# Designing a nanobody against a DUF3006 domain-containing protein

Target, a DUF3006 domain-containing protein: MAKEKTVVIVNVGVALQMFRLEDGSFAKVLPDEEVTLPASVLDLPGLRCLIAREEIEVKDDSATNRKIRAEMAKITKPDPWDSKSVKELEDGGEY

Starting nanobody, numbered sequentially along its chain: QVQLQESGGGLVQPGGSLRLSCAASGSVSSIDAMGWYRQPPGKQREWVATIFNDGEIFYADSVKGRFAISRDNAKNTVYLQMNDLKPEDTAVYYCNARIGIGSSWGQGTQVTVSS

The two are predicted to dock like this:
Amino acid sequence: MAKEKTVVIVNVGVALQMFRLEDGSFAKVLPDEEVTLPASVLDLPGLRCLIAREEIEVKDDSATNRKIRAEMAKITKPDPWDSKSVKELEDGGEY
Amino acid sequence: QVQLQESGGGLVQPGGSLRLSCAASGSVSSIDAMGWYRQPPGKQREWVATIFNDGEIFYADSVKGRFAISRDNAKNTVYLQMNDLKPEDTAVYYCNARIGIGSSWGQGTQVTVSS
Repeated sequence: MAKEKTVVIVNVGVALQMFRLEDGSFAKVLPDEEVTLPASVLDLPGLRCLIAREEIEVKDDSATNRKIRAEMAKITKPDPWDSKSVKELEDGGEY
Repeated sequence: QVQLQESGGGLVQPGGSLRLSCAASGSVSSIDAMGWYRQPPGKQREWVATIFNDGEIFYADSVKGRFAISRDNAKNTVYLQMNDLKPEDTAVYYCNARIGIGSSWGQGTQVTVSS
């Protein structure tokens, strides 16, 4: 069988992360966990947001990480309350 | 909007047990997962346990076998049963509700494990 293209993502933050897959289920990534997924996941809005927030990275692919972060920066600036203190708890949540 | 109210924190001796509760209200149907994080004194907040709306459960390695998360769907409440508590479990424990990639947080409950 022909191989599908894949990417490895890694949760570089301190929290369990999740994002919705095309089939409606959630990908769930523990802190420090590496997960191999089809490369098409890089188009998913949830994952792109997590990469832009520097919670998840594409392993060993700094160019892709930079590209996604630059593309997401054009859409909306982060909430200034959260931009430098992600490790501290704040009321009101992010979404 | 989702609001979270924690309870159950306190002072306990090493080896003891506590049960934390977190009641969710508001737009509870939008919650994808609920869980617990903790912030030890002088350290960054760290993940403890999560239960997804499909029943799947995950634990941090440091608490596996000692802590148990559960959910009462009728009450929109999650619990964290903490057994065999150790001084390193001392922290403010925060309830978290996941809505997609976003979160709602409680105000926290103090757990102190000390002789």

All structures and binding outcomes here are predictions from modelled interfaces, not measurements.

## 1. Mutant F58R

F58R may render the binder less potent than the starting design. The binder's F58, in CDR2, lies against target L16, K28 and L30, whereas the arginine mutant has no reliable pose. A positive charge probably sits poorly between two leucines and a lysine. The starting design remains the best design so far.

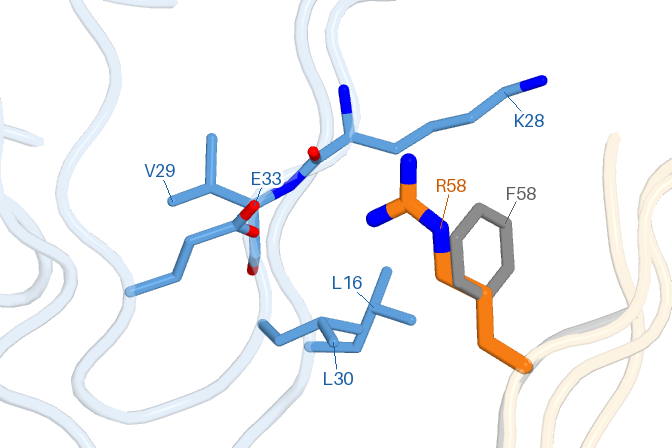
F58R, laid onto the earlier pose, is shown near target L16, K28 and L30, with the old side chain gray, the new one orange and target residues blue. Throughout, dashed lines are the polar contacts of just the one model drawn; some don't hold up in repeat predictions, and the text doesn't count them.

## 2. Mutant S103I

With S103I, the predicted interface is likely about as good as that of the best design so far. The pose shifts, but neither serine nor isoleucine at this CDR3 position keeps steady contact with the target. The added hydrophobic surface apparently finds no partner, and S103 is retained.

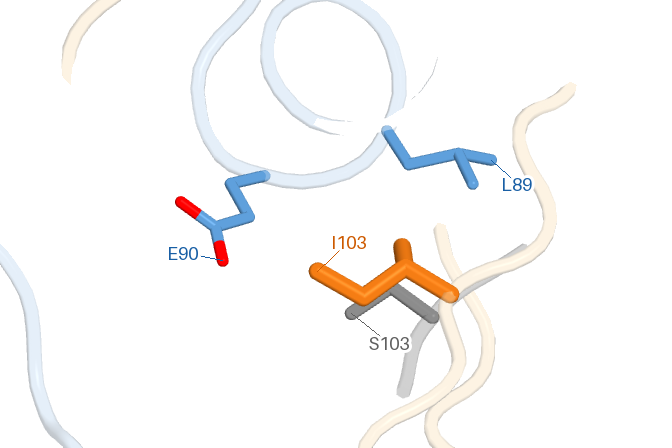
S103I is shown with target L89 and E90.

## 3. Mutant F52Y

When F52Y is introduced, predicted affinity falls. The binder's F52, in CDR2, rests on target L16, M18 and K28, and the mutant's placement is uncertain. Tyrosine adds only a hydroxyl group, which suggests that this largely nonpolar patch has little tolerance for extra size or polarity. F52 stays.

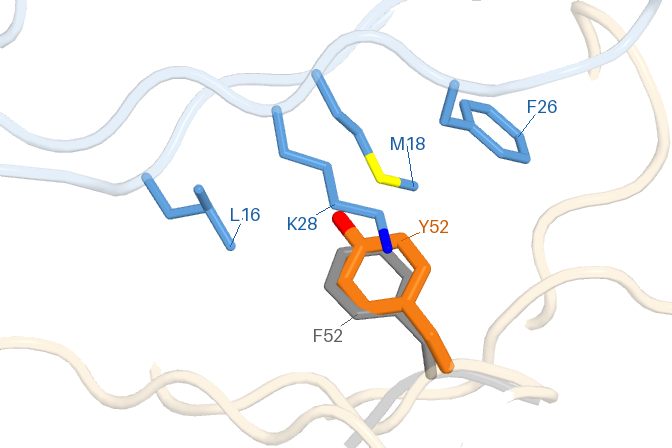
F52Y is shown with target L16, M18, F26 and K28.

## 4. Mutant A33I

The A33I substitution is predicted to hurt binding. The binder's A33, in CDR1, only grazes target M18, and with isoleucine no dependable binding arrangement emerges. A light contact need not mean spare room, and the branched side chain may crowd its neighbors. Alanine is kept.

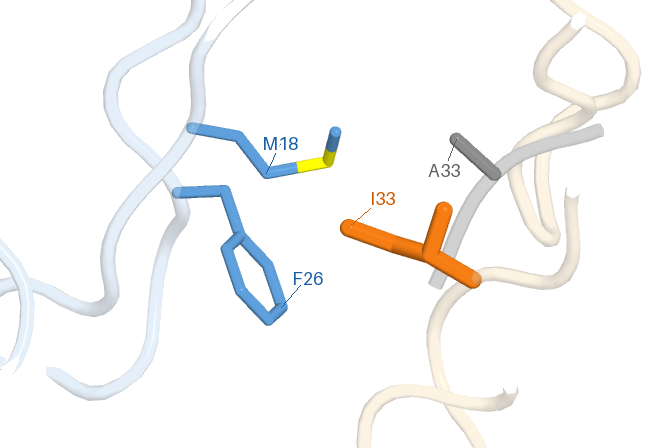
A33I is shown with target M18 and F26.

## 5. Mutant R98G

The R98G mutant is expected to bind the target less well. The binder's R98, in CDR3, leans on target M18, while the glycine mutant cannot be placed with confidence. Glycine removes the whole side chain and makes the backbone more flexible, either of which could explain the loss. It is not carried forward.

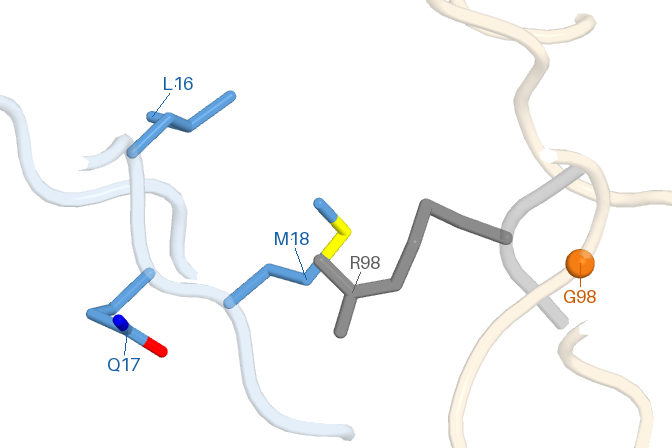
R98G is shown with target L16, Q17 and M18.

## 6. Mutant E56W

E56W may make the binder less potent than the best design so far. The binder's E56, in CDR2, forms a salt bridge with K28 on a target strand. Tryptophan has no negative charge to offer, and the modelled complex is poorly defined. The lost charge pair is a likely cause, and E56 stays.

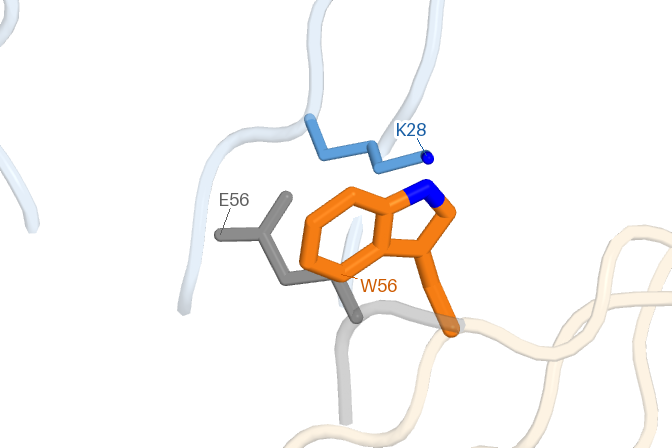
E56W is shown with target K28.

## 7. Mutant D54R

The predicted interface of D54R is likely worse than that of the best design so far. The binder's D54, also in CDR2, makes a second salt bridge to target K28. Arginine presumably turns that attraction into repulsion, and no trustworthy pose results. The substitution is dropped.

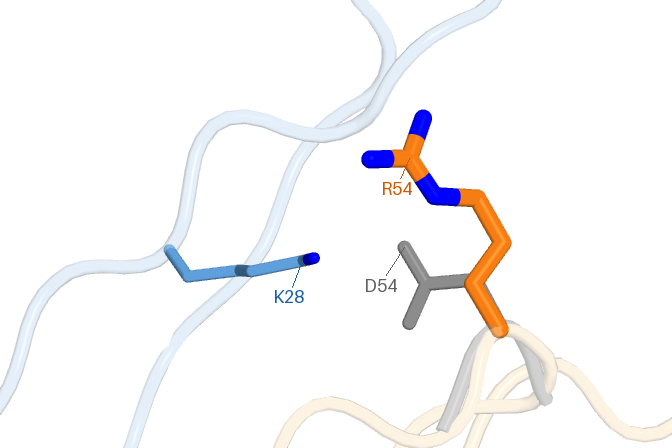
D54R, laid onto the earlier pose, is shown with target K28.

## 8. Mutant D54W

With D54W in the binder, computed affinity falls. Tryptophan cannot reproduce the aspartate's salt bridge to target K28, and the binding geometry is unresolved. Since a neutral replacement also fares worse, repulsion is probably not the whole explanation at this position. Aspartate's charge or small size seems to matter, and it is kept.

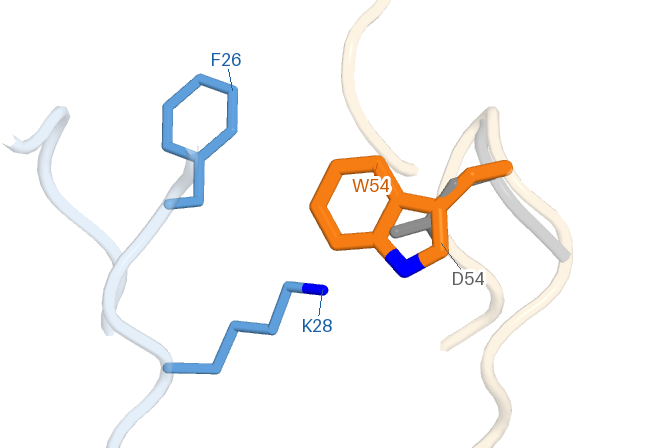
D54W, laid onto the earlier pose, is shown with target F26 and K28.

## 9. Mutant D32V

The D32V change is predicted to weaken binding. The binder's D32, in CDR1, pairs with target R20 in a salt bridge and also contacts target F26. Valine could in principle touch the aromatic ring but cannot balance the arginine's charge, which may be why the mutant lacks a clear pose. D32 remains.

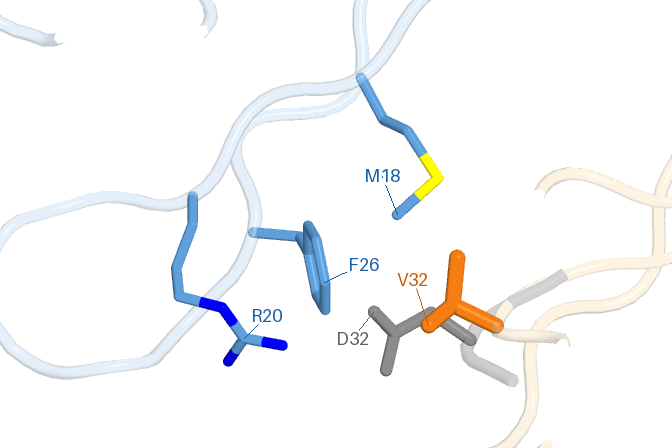
D32V is shown with target M18, R20 and F26.

## 10. Mutant E56L

The E56L mutant is modelled as a weaker binder. Leucine is close to glutamate in size but cannot form its salt bridge to target K28, and the mutant's position on the target is uncertain. This points to lost charge, more than bulk, as the trouble shared with E56W. Leucine is not adopted.

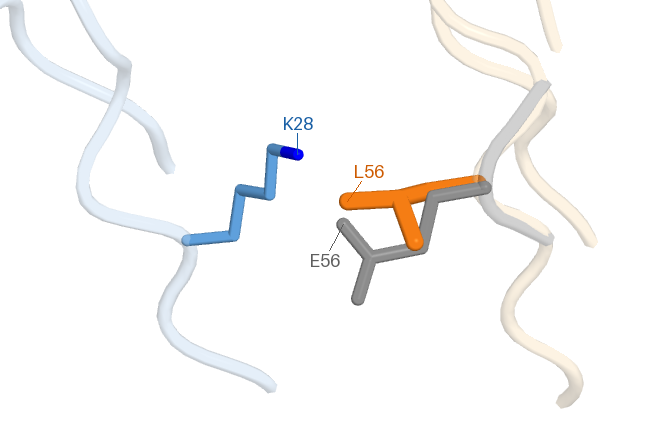
E56L, laid onto the earlier pose, is shown with target K28.

## 11. Mutant D32Y

D32Y may leave the binder less potent than the best design so far. Tyrosine might stack with target F26 or hydrogen-bond to target R20, but no reliable complex supports either idea. As with valine, giving up the salt bridge to R20 is the plausible cost, so aspartate stays.

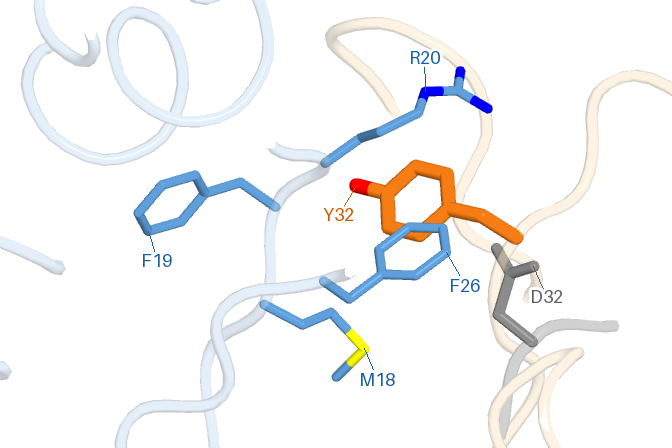
D32Y is shown with target M18, F19, R20 and F26.

## 12. Mutant F52W

For F52W, the computed interface is likely poorer than that of the best design so far. Tryptophan preserves aromatic character, yet the mutant has no well-defined pose. Its double ring may be too large for the space that phenylalanine fills against target L16, M18 and K28. The substitution is set aside.

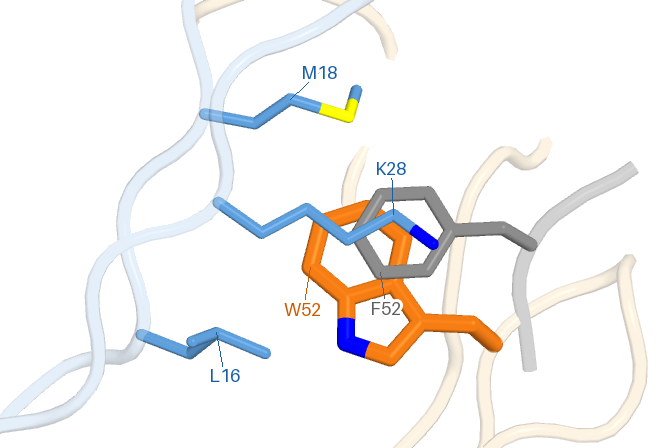
F52W is shown with target L16, M18 and K28.

## 13. Mutant F52H

When F52H is introduced, expected affinity drops. Histidine brings a smaller, more polar ring to the patch of target L16, M18 and K28, and the placement is again unreliable. Together, the three aromatic replacements suggest that both the shape and the nonpolar character of phenylalanine count. F52 is retained.

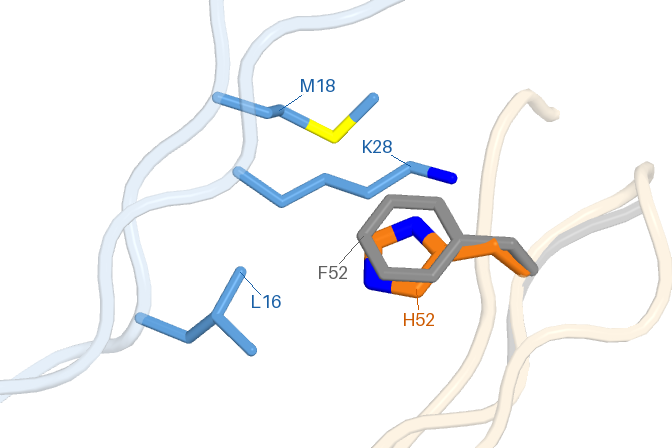
F52H, laid onto the earlier pose, is shown with target L16, M18 and K28.

## 14. Mutant R98W

The R98W change is predicted to be roughly neutral for binding. Unlike glycine, tryptophan might supply enough bulk to replace arginine's contact with target M18. However, the mutant has no dependable pose, so the contacts cannot explain the tie. Arginine is kept.

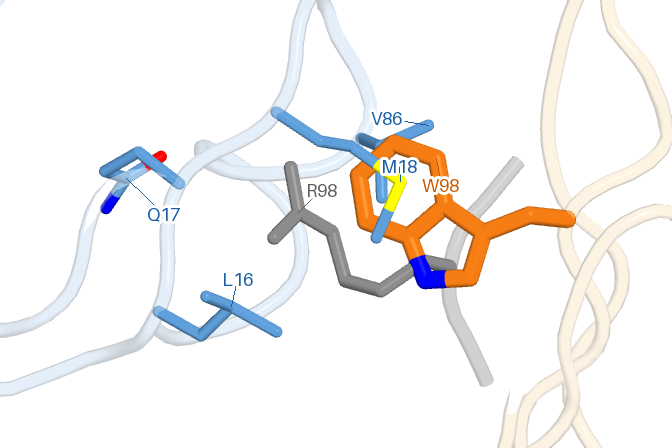
R98W is shown with target L16, Q17, M18 and V86.

## 15. Mutant E56R

The E56R mutant is predicted to bind more weakly. The acidic partner of target K28 becomes a positive side chain, and the model does not settle on a pose. Loss of the salt bridge, perhaps compounded by repulsion, would account for this. E56 remains.

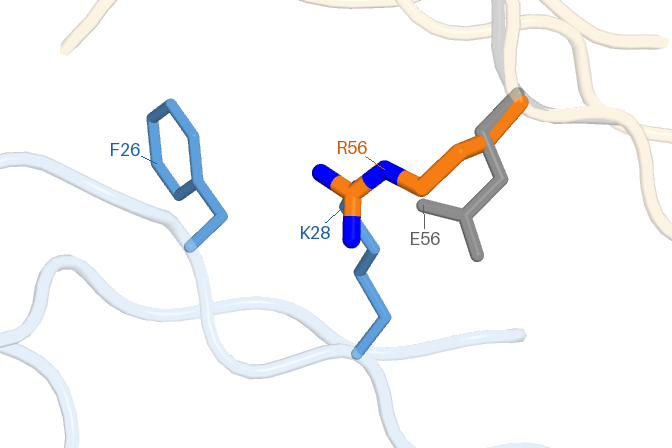
E56R, laid onto the earlier pose, is shown with target F26 and K28.

## 16. Mutant E56K

E56K may lower the binder's predicted potency relative to the best design so far. Lysine likewise cannot pair with target K28, and the arrangement of the complex is uncertain. Aromatic, aliphatic and basic replacements all fare worse here, which suggests a need for negative charge. The starting design is still unchanged.

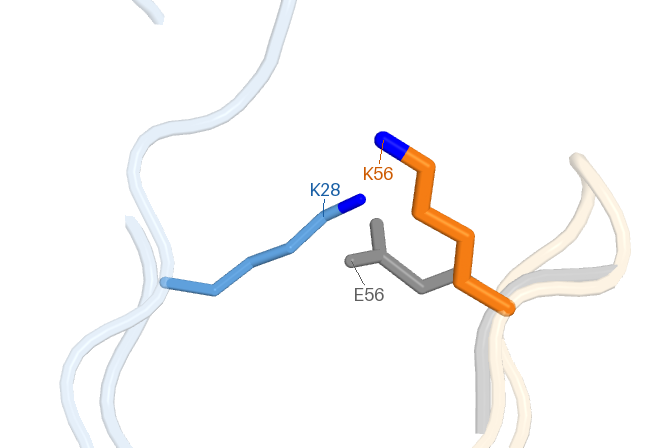
E56K, laid onto the earlier pose, is shown with target K28.

## 17. Mutant F58L

With F58L, the predicted interface is likely far better than that of the best design so far. Where phenylalanine touches target L16, K28 and L30, leucine touches only L30. The pose shifts, and two framework residues of the binder gain contacts: Y37 hydrogen-bonds to the backbone of target L16, and Q44 rests against target V14.

The benefit therefore seems to be indirect. A smaller side chain that stays nonpolar, as arginine does not, may let the framework settle closer to this target loop. F58L is carried forward as the best design so far.

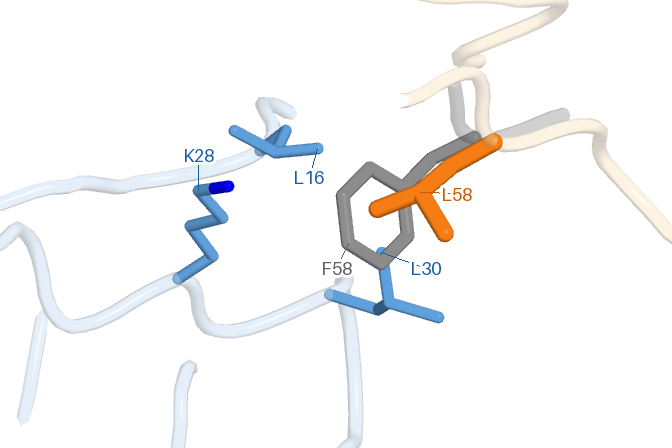
F58L is shown with target L16, K28 and L30.

## 18. Mutant I99K

When I99K is added to the F58L design, predicted affinity rises. The binder's I99, in CDR3, has no steady target contact, whereas K99 lies against W81 in a target loop. The pose shifts again, and the binder's framework V2 and CDR1 I31 also come to touch W81.

Lysine suits an aromatic partner because its long hydrocarbon stem can lie along the ring and its charge can attract the ring's face. The gain plausibly comes from gathering several side chains around W81. I99K is kept.

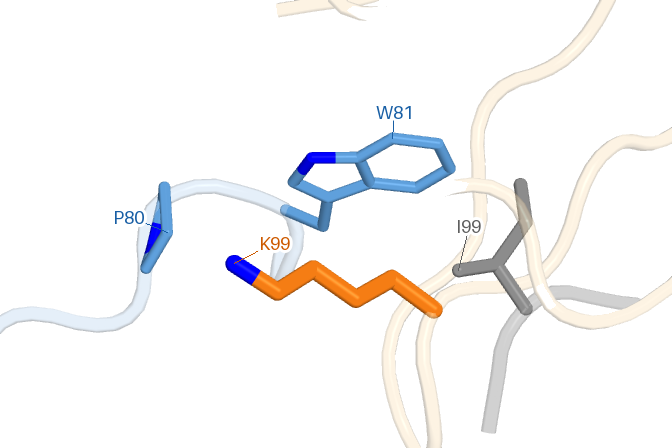
I99K is shown with target P80 and W81.

## The resulting design

The best design overall is F58L/I99K, which has a confidently modelled interface and is predicted to bind far better than the starting nanobody.

Its sequence is: QVQLQESGGGLVQPGGSLRLSCAASGSVSSIDAMGWYRQPPGKQREWVATIFNDGEILYADSVKGRFAISRDNAKNTVYLQMNDLKPEDTAVYYCNARKGIGSSWGQGTQVTVSS

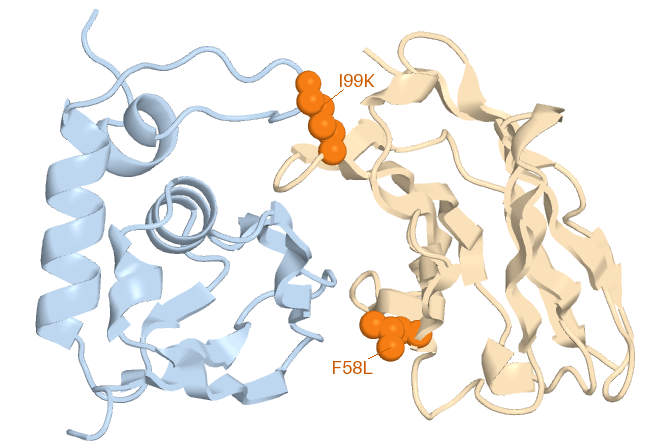
The whole final complex is shown with the target pale blue, the binder pale orange and the side chains of F58L/I99K as orange spheres.

## What this target wants from a binder

The predictions favor acidic side chains opposite the basic residues on the target's strands: binder D32 for R20, and binder D54 and E56 for K28. Beside these salt bridges, they favor phenylalanine at binder position 52, covering target L16, M18 and K28. Position 33 does better with alanine than isoleucine. Position 98 appears to need a substantial side chain, and in the final model its arginine contacts target M18 and hydrogen-bonds to Q17 and the L16 backbone.

Leucine is favored at binder position 58, probably for the fit it permits, since it is not itself among the final model's main contacts. Framework residues Y37, Q44 and W47 engage the target loops at V14 to L16, L30 and P31. Lysine is favored at position 99, where it joins binder V2, I31 and S104 around target W81. The binder's I101 lies against target F19 and helical residues G46, C49 and L50, and its backbone hydrogen-bonds to R53, although no mutant tests these contacts.

The predictions argue against removing or reversing any of the three acidic charges, exchanging F52 for another aromatic residue, crowding position 33, reducing position 98 to glycine or placing arginine at position 58. They favor preserving the salt bridges and central phenylalanine while refining the fit around them.